Substitutions in a minibinder against an Eikenella zinc-finger protein

The binder covers a surface of short strands and adjoining loops on a transcription factor zinc-finger domain-containing protein from Eikenella, where hydrophobic side chains lie among acidic ones. The target sequence may represent a single domain of that protein, and the binder is a helical minibinder of 71 residues. All structures and effects on binding reported here come from computation, not experiment.

Target sequence: MNQAFKIRCPLPHCTGWVTQLDPEDGSLFMCDDCGQVWETKAELDAEIAAIIERFPYRAAVYRQTAEGFAAVPEAEEPADYETQVNQEPWA

Starting design: SRLKRIILIIRDVIQHHRSKKSSSEKLRDMLAIKEELSEELIEDIFSLLRKHGMFKLYMYFLEFVRKIRNH

The hydrophobic part of the target site comprises Met30 and Val37 in strands and Leu21, Leu28 and Cys34 in loops. The loops also carry the acidic Asp22, Asp32, Asp33 and Glu39. The binder meets this surface with helix 1, helix 3, helix 4 and the loop between the last two. Each mutant is made from, and compared with, the working design, meaning the best design up to that point.

1. Predicted affinity after L57Q stands far below that of the starting design. Binder Leu57, in helix 4, lies against target Met30, Asp32 and Asp33, whereas the glutamine mutant cannot be placed reliably on the target. Glutamine is of similar size, so the likely cost is a polar amide where a hydrocarbon had covered the methionine.

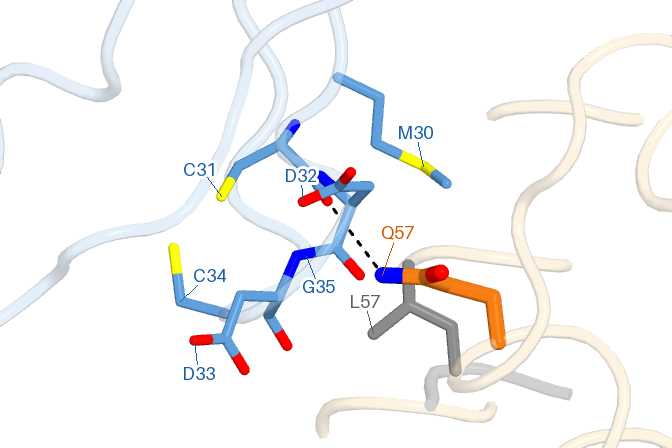
Close-up of L57Q near target Met30, Asp32 and Asp33, with the old side chain in gray, the new one in orange and target residues in blue. Throughout, dashed lines are the polar contacts of just the one model drawn; the text counts only contacts that most of the models share.

2. With L57N, the target is expected to find the binder a looser partner. Asn57 makes a hydrogen bond to the backbone of target Cys31 and still touches Asp32, but gives up the leucine's contacts with Met30 and Asp33. The new bond apparently does not repay the lost packing, and Leu57 stays.

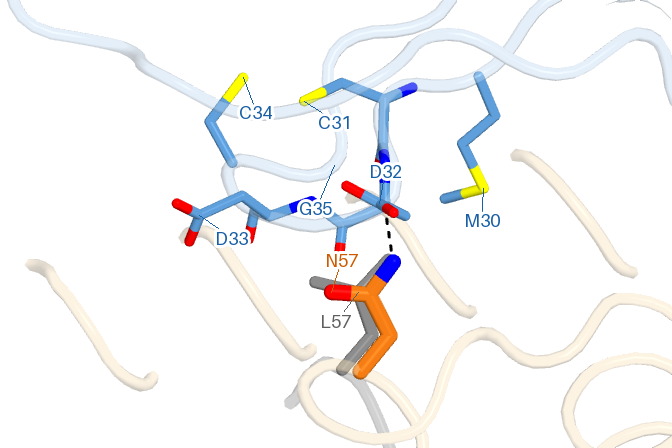
L57N beside target Met30, Cys31, Asp32 and Asp33.

3. The I14W mutant's affinity is estimated to be much lower than that of the working design. Binder Ile14, in helix 1, rests on target Cys34. With tryptophan there, no dependable bound arrangement emerges, which suggests that the indole ring is too bulky to sit against this target loop.

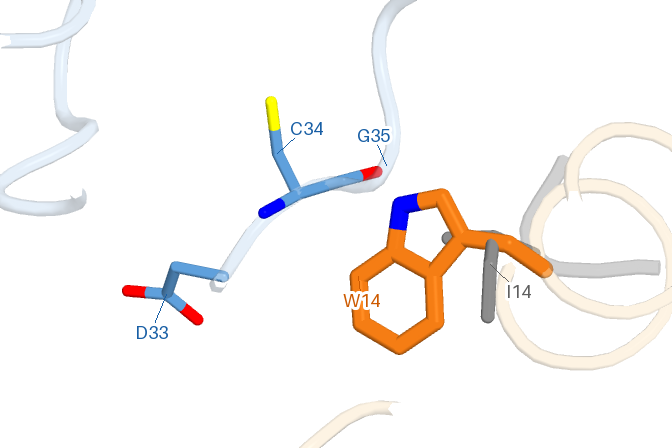
I14W beside target Asp33, Cys34 and Gly35.

4. When M54Y+L57K is introduced, the modelled complex is far weaker. Met54, in the binder loop, contacts target Thr19, Met30 and Asp32, and shares the last two with binder Leu57. The mutant's position on the target is uncertain. A rigid ring and a charged amine could each disturb the cover over target Met30, and this pair does not separate their effects.

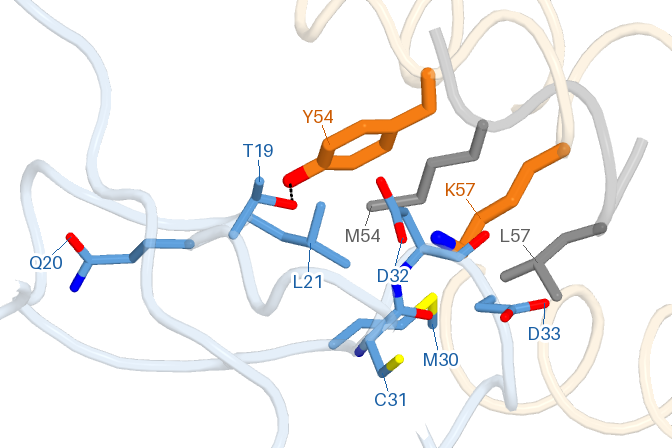
M54Y+L57K with target Thr19, Leu21, Met30, Asp32 and Asp33.

5. If L49V+M54Y is applied, binding is predicted to fall sharply. Binder Leu49, in helix 3, only grazes target Met30, while binder Met54 lies against it. Again no trustworthy complex is obtained. The tyrosine shared with the preceding mutant is a plausible cause, although shortening Leu49 may also contribute.

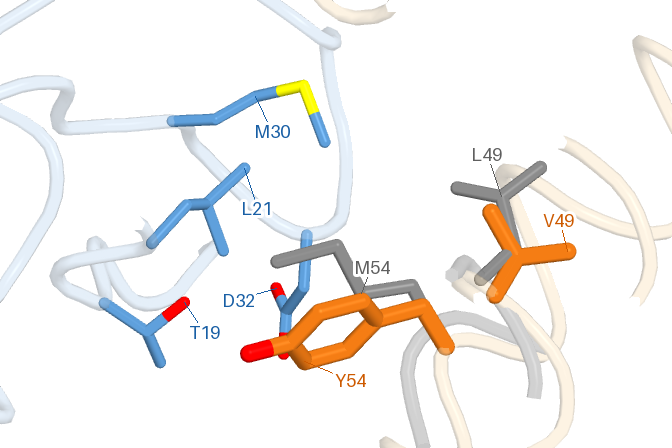
L49V+M54Y, superimposed on the earlier design's pose, with target Thr19, Leu21, Met30 and Asp32.

6. Computed affinity after I10V stands above that of the working design. Binder position 10, in helix 1, touches target Met30 both before and after, and binder Ile7 now reaches that methionine too. Valine keeps the branched hydrophobic character with one carbon fewer, which may let the helix settle more comfortably. I10V is carried forward.

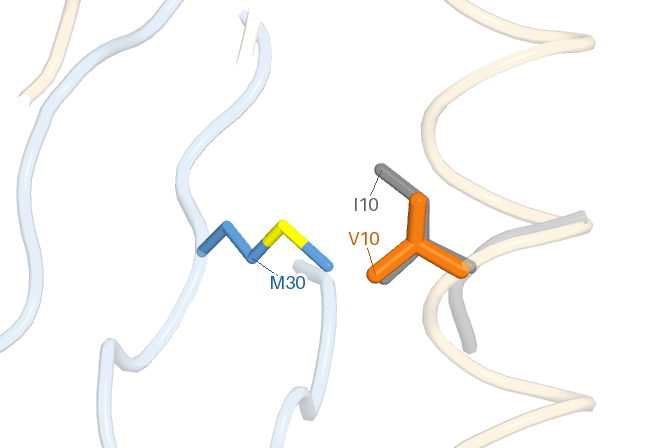
I10V next to target Met30.

7. Engineering in L3F+M54W is expected to make the binder a much looser partner. In the working design, Leu3 of helix 1 meets target Asp22 and Leu28, and binder Met54 meets target Met30 and Asp32. The mutant has no well-defined binding mode. Both substitutions add aromatic bulk, so crowding at either site is possible.

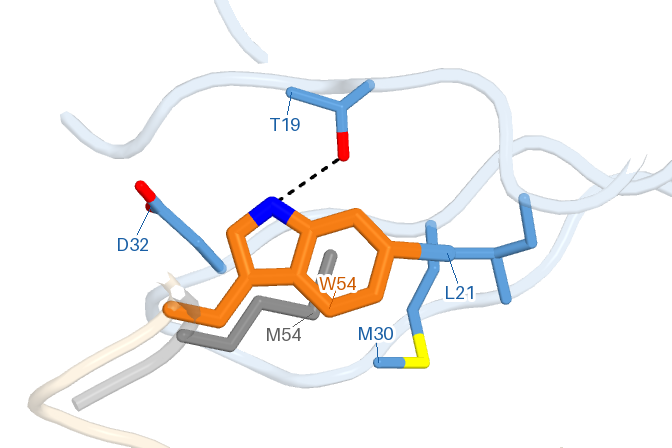
M54W among target Thr19, Leu21, Met30 and Asp32.

8. The L57K mutant's affinity is estimated to be far lower than that of the working design. Binder Leu57 by now contacts target Gly35 as well as Met30, Asp32 and Asp33, and its replacement leaves no credible docked structure. Although lysine might seem suited to the two aspartates, its result, alongside those for glutamine and asparagine, implies that nonpolar packing matters more here.

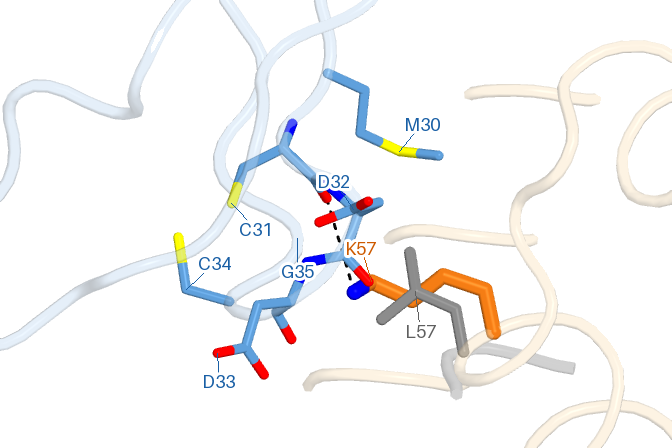
L57K alongside the target segment from Met30 to Gly35.

9. When M54N is introduced, the complex is predicted to be much weaker. The binder's methionine had lain against target Met30 and Asp32, and the asparagine mutant cannot be positioned with confidence. This single substitution shows that position 54 matters in its own right, probably because a short polar amide cannot replace a long, flexible, nonpolar chain.

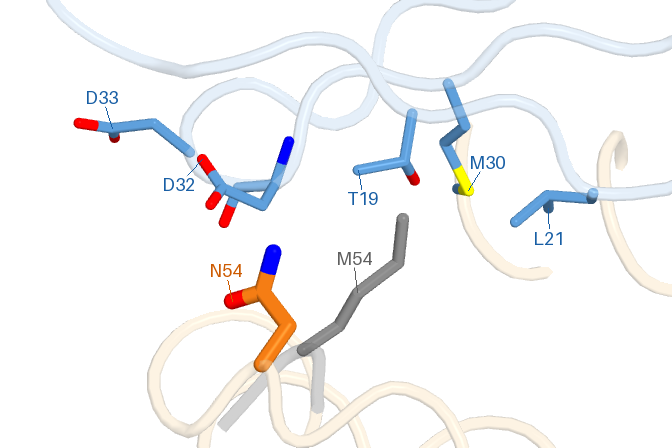
M54N, overlaid on the earlier design's pose, near target Thr19, Met30 and Asp32.

10. If H52Y is applied, computed binding goes down. Binder His52, in helix 3, leans on target Leu21. Tyrosine preserves that contact and adds a hydrogen bond to the backbone of target Asp22, so the contacts do not account for the decline.

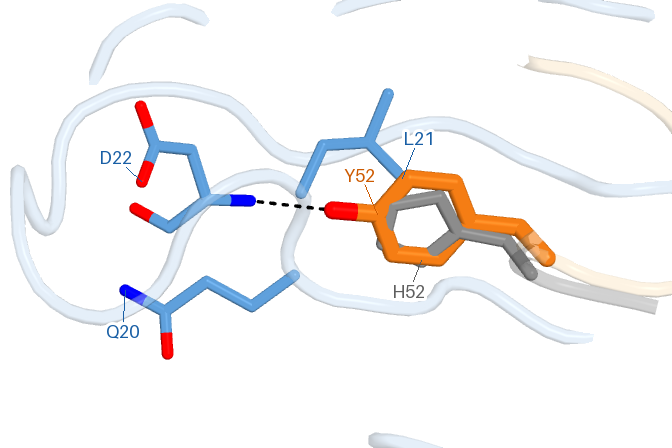
H52Y with target Gln20, Leu21 and Asp22.

11. Predicted affinity after L3W+H52V stands far below that of the working design. Binder Leu3 and His52 cover neighbouring parts of the target, the former Asp22 and Leu28 and the latter Leu21. The mutant yields no reliable complex. Enlarging one side chain while shrinking the other may spoil the fit, but neither can be singled out.

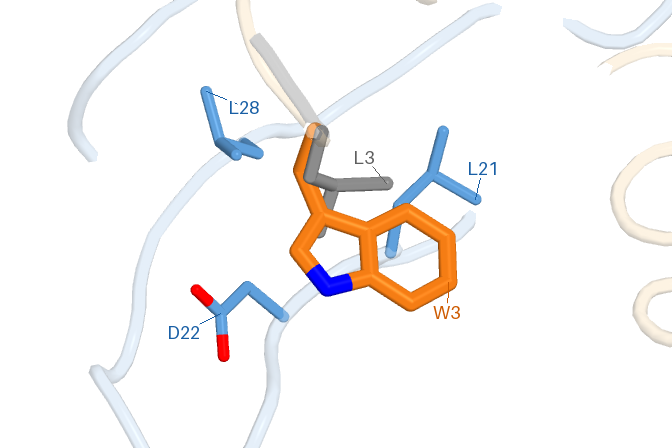
L3W, superimposed on the earlier design's pose, with target Leu21, Asp22 and Leu28.

12. With H52I, the target is expected to find the binder a looser partner. Isoleucine makes only marginal contact with target Leu21, although binder Arg11 gains a contact with target Gln36 elsewhere. Taken with the tyrosine result, this suggests that histidine's compact ring fits here better than a branched chain or a larger ring.

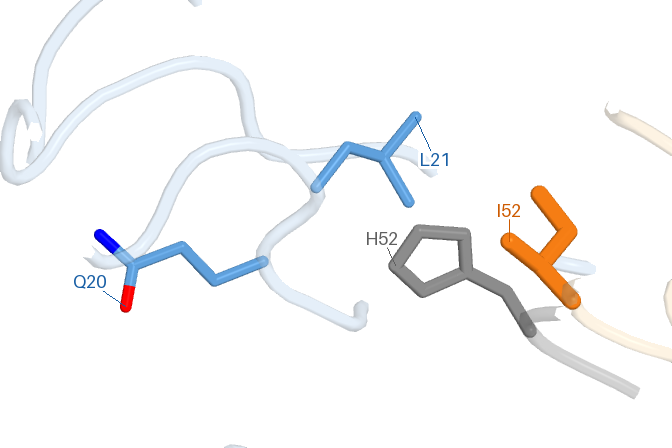
H52I beside target Gln20 and Leu21.

13. The I7A mutant's affinity is estimated to be higher than that of the working design. Binder Ile7, in helix 1, touches target Leu21, Leu28, Met30 and Val37, of which alanine retains only Val37. Binder Arg11 meanwhile shifts from target Val37 to Gln36. Lost contacts do not readily explain a gain, but removing bulk may allow the helix to seat better. I7A joins I10V in the working design.

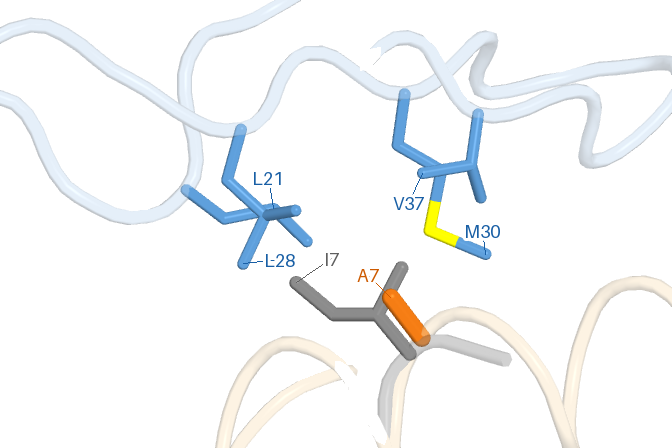
I7A among target Leu21, Leu28, Met30 and Val37.

14. When E43R is introduced, the modelled complex is weaker. Binder position 43, in helix 3, makes no persistent contact with the target as either glutamate or arginine, so the interface offers no direct explanation. Added positive charge is evidently not enough to improve the prediction, even against an acidic site.

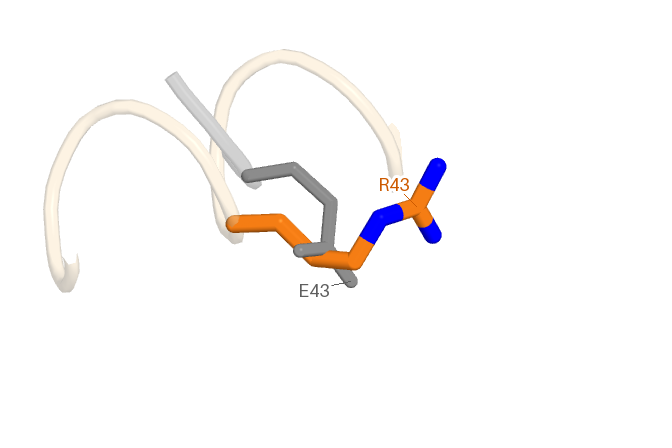
E43R, with no target residue near enough to be drawn.

15. If L3Y+I14R is applied, binding is predicted to go down. Binder Tyr3 keeps target Asp22 and Leu28 but lacks the Leu21 contact that leucine makes in the working design. Binder Arg14 stays on target Cys34 and engages Asp33 through a salt bridge and a backbone hydrogen bond, while binder Leu57 loses touch with that aspartate. The new polar bonds may fail to offset the lost packing, though each substitution's share is unknown.

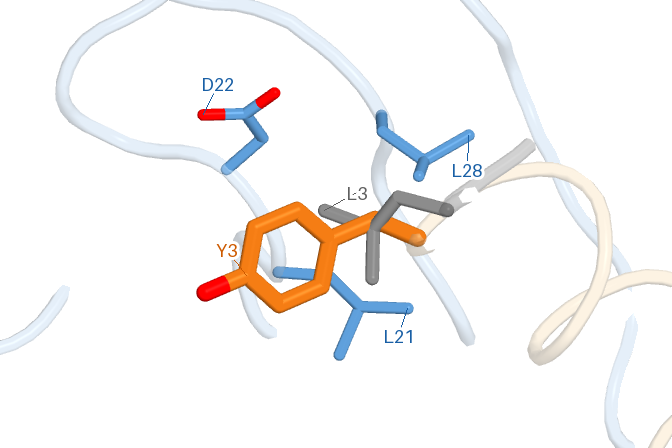
L3Y near target Leu21, Asp22 and Leu28.

16. Computed affinity after K4W stands below that of the working design. Binder Lys4, in helix 1, lies along target Leu28 and Glu39 and forms a salt bridge with the latter. Tryptophan touches both and reaches target Val37, but the salt bridge disappears and binder Leu8 loses its own contact with Val37. The ring seems to sacrifice a charge pair merely to take over a neighbour's packing.

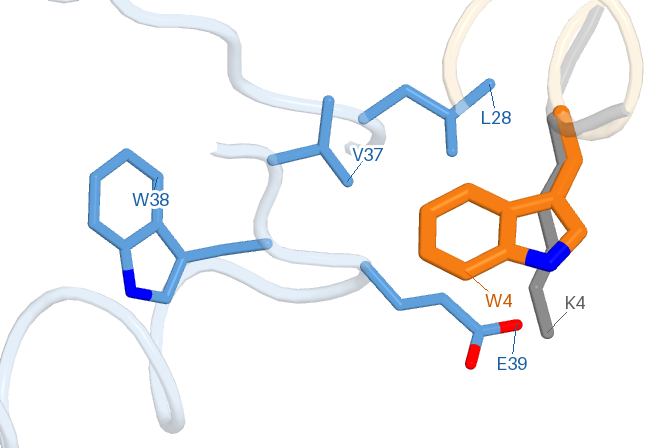
K4W with target Leu28, Val37, Trp38 and Glu39.

17. Engineering in V10Y is expected to make the binder a far looser partner. Tyrosine still contacts target Met30, and binder Arg11 moves from target Gly35 to Val37. Binder Ile14 and Lys56, however, lose their packing against target Cys34 and Asp33, respectively. The large ring probably props the binder away from that loop, in keeping with the earlier preference for valine over isoleucine.

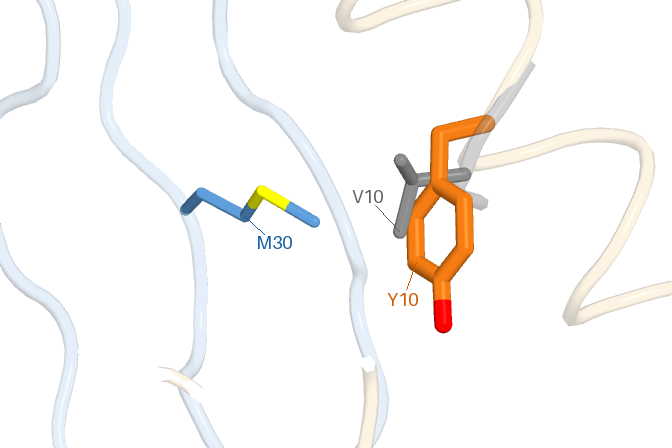
V10Y next to target Met30.

18. The I14V+H16Y mutant's affinity is estimated to be higher than that of the working design. Both positions are in binder helix 1. Val14 maintains the contact with target Cys34, whereas neither histidine nor tyrosine at position 16 engages the target consistently. A better fit of the smaller valine is plausible, but the contacts are unchanged and neither substitution is tested alone. Both are carried forward.

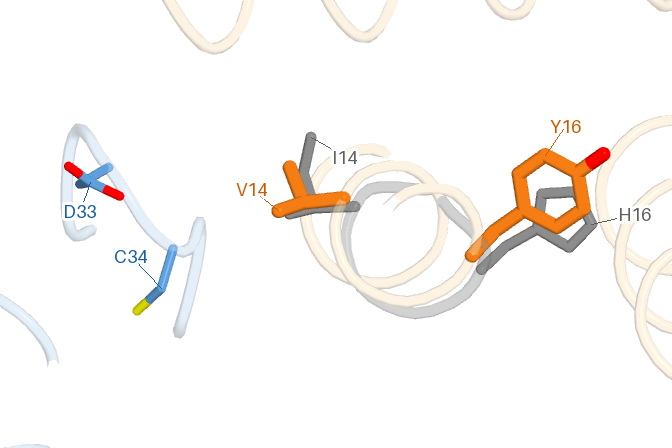
I14V+H16Y with target Asp33 and Cys34.

The best design of the series is I7A+I10V+I14V+H16Y. Its predicted binding is far better than that of the starting design, and its interface is modelled with confidence.

Final design: SRLKRIALIVRDVVQYHRSKKSSSEKLRDMLAIKEELSEELIEDIFSLLRKHGMFKLYMYFLEFVRKIRNH

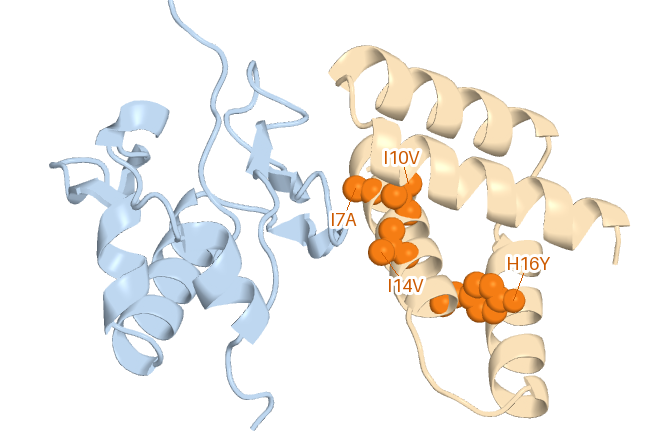
The whole final complex, with the target in pale blue, the binder in pale orange and the side chains that differ from the start as orange spheres.

The predictions favor a binder that covers target Met30 and the adjacent loop with medium-sized nonpolar side chains, namely Met54 and Leu57. Every polar replacement tested at these positions lowers predicted binding. Aromatic residues at position 54 also fare poorly, although they appear only in double mutants. Along binder helix 1, the preference is for small hydrophobic residues: Ala7 against target Val37, Val10 against target Met30 and, less certainly, Val14 against target Cys34. The contribution of binder Tyr16 remains unresolved.

Around this centre, the favored design places Leu3 against target Leu21, Asp22 and Leu28, and His52 against target Leu21. Binder Leu8 rests on target Val37, and binder Arg11 on target Gly35 and Gln36. Salt bridges join binder Lys4 to target Glu39, and binder Arg18 and Lys56 to target Asp33. The predictions argue against large aromatic rings at binder positions 4, 10 and 14, against tyrosine or isoleucine in place of His52, and against giving up nonpolar packing to gain a hydrogen bond or a charge.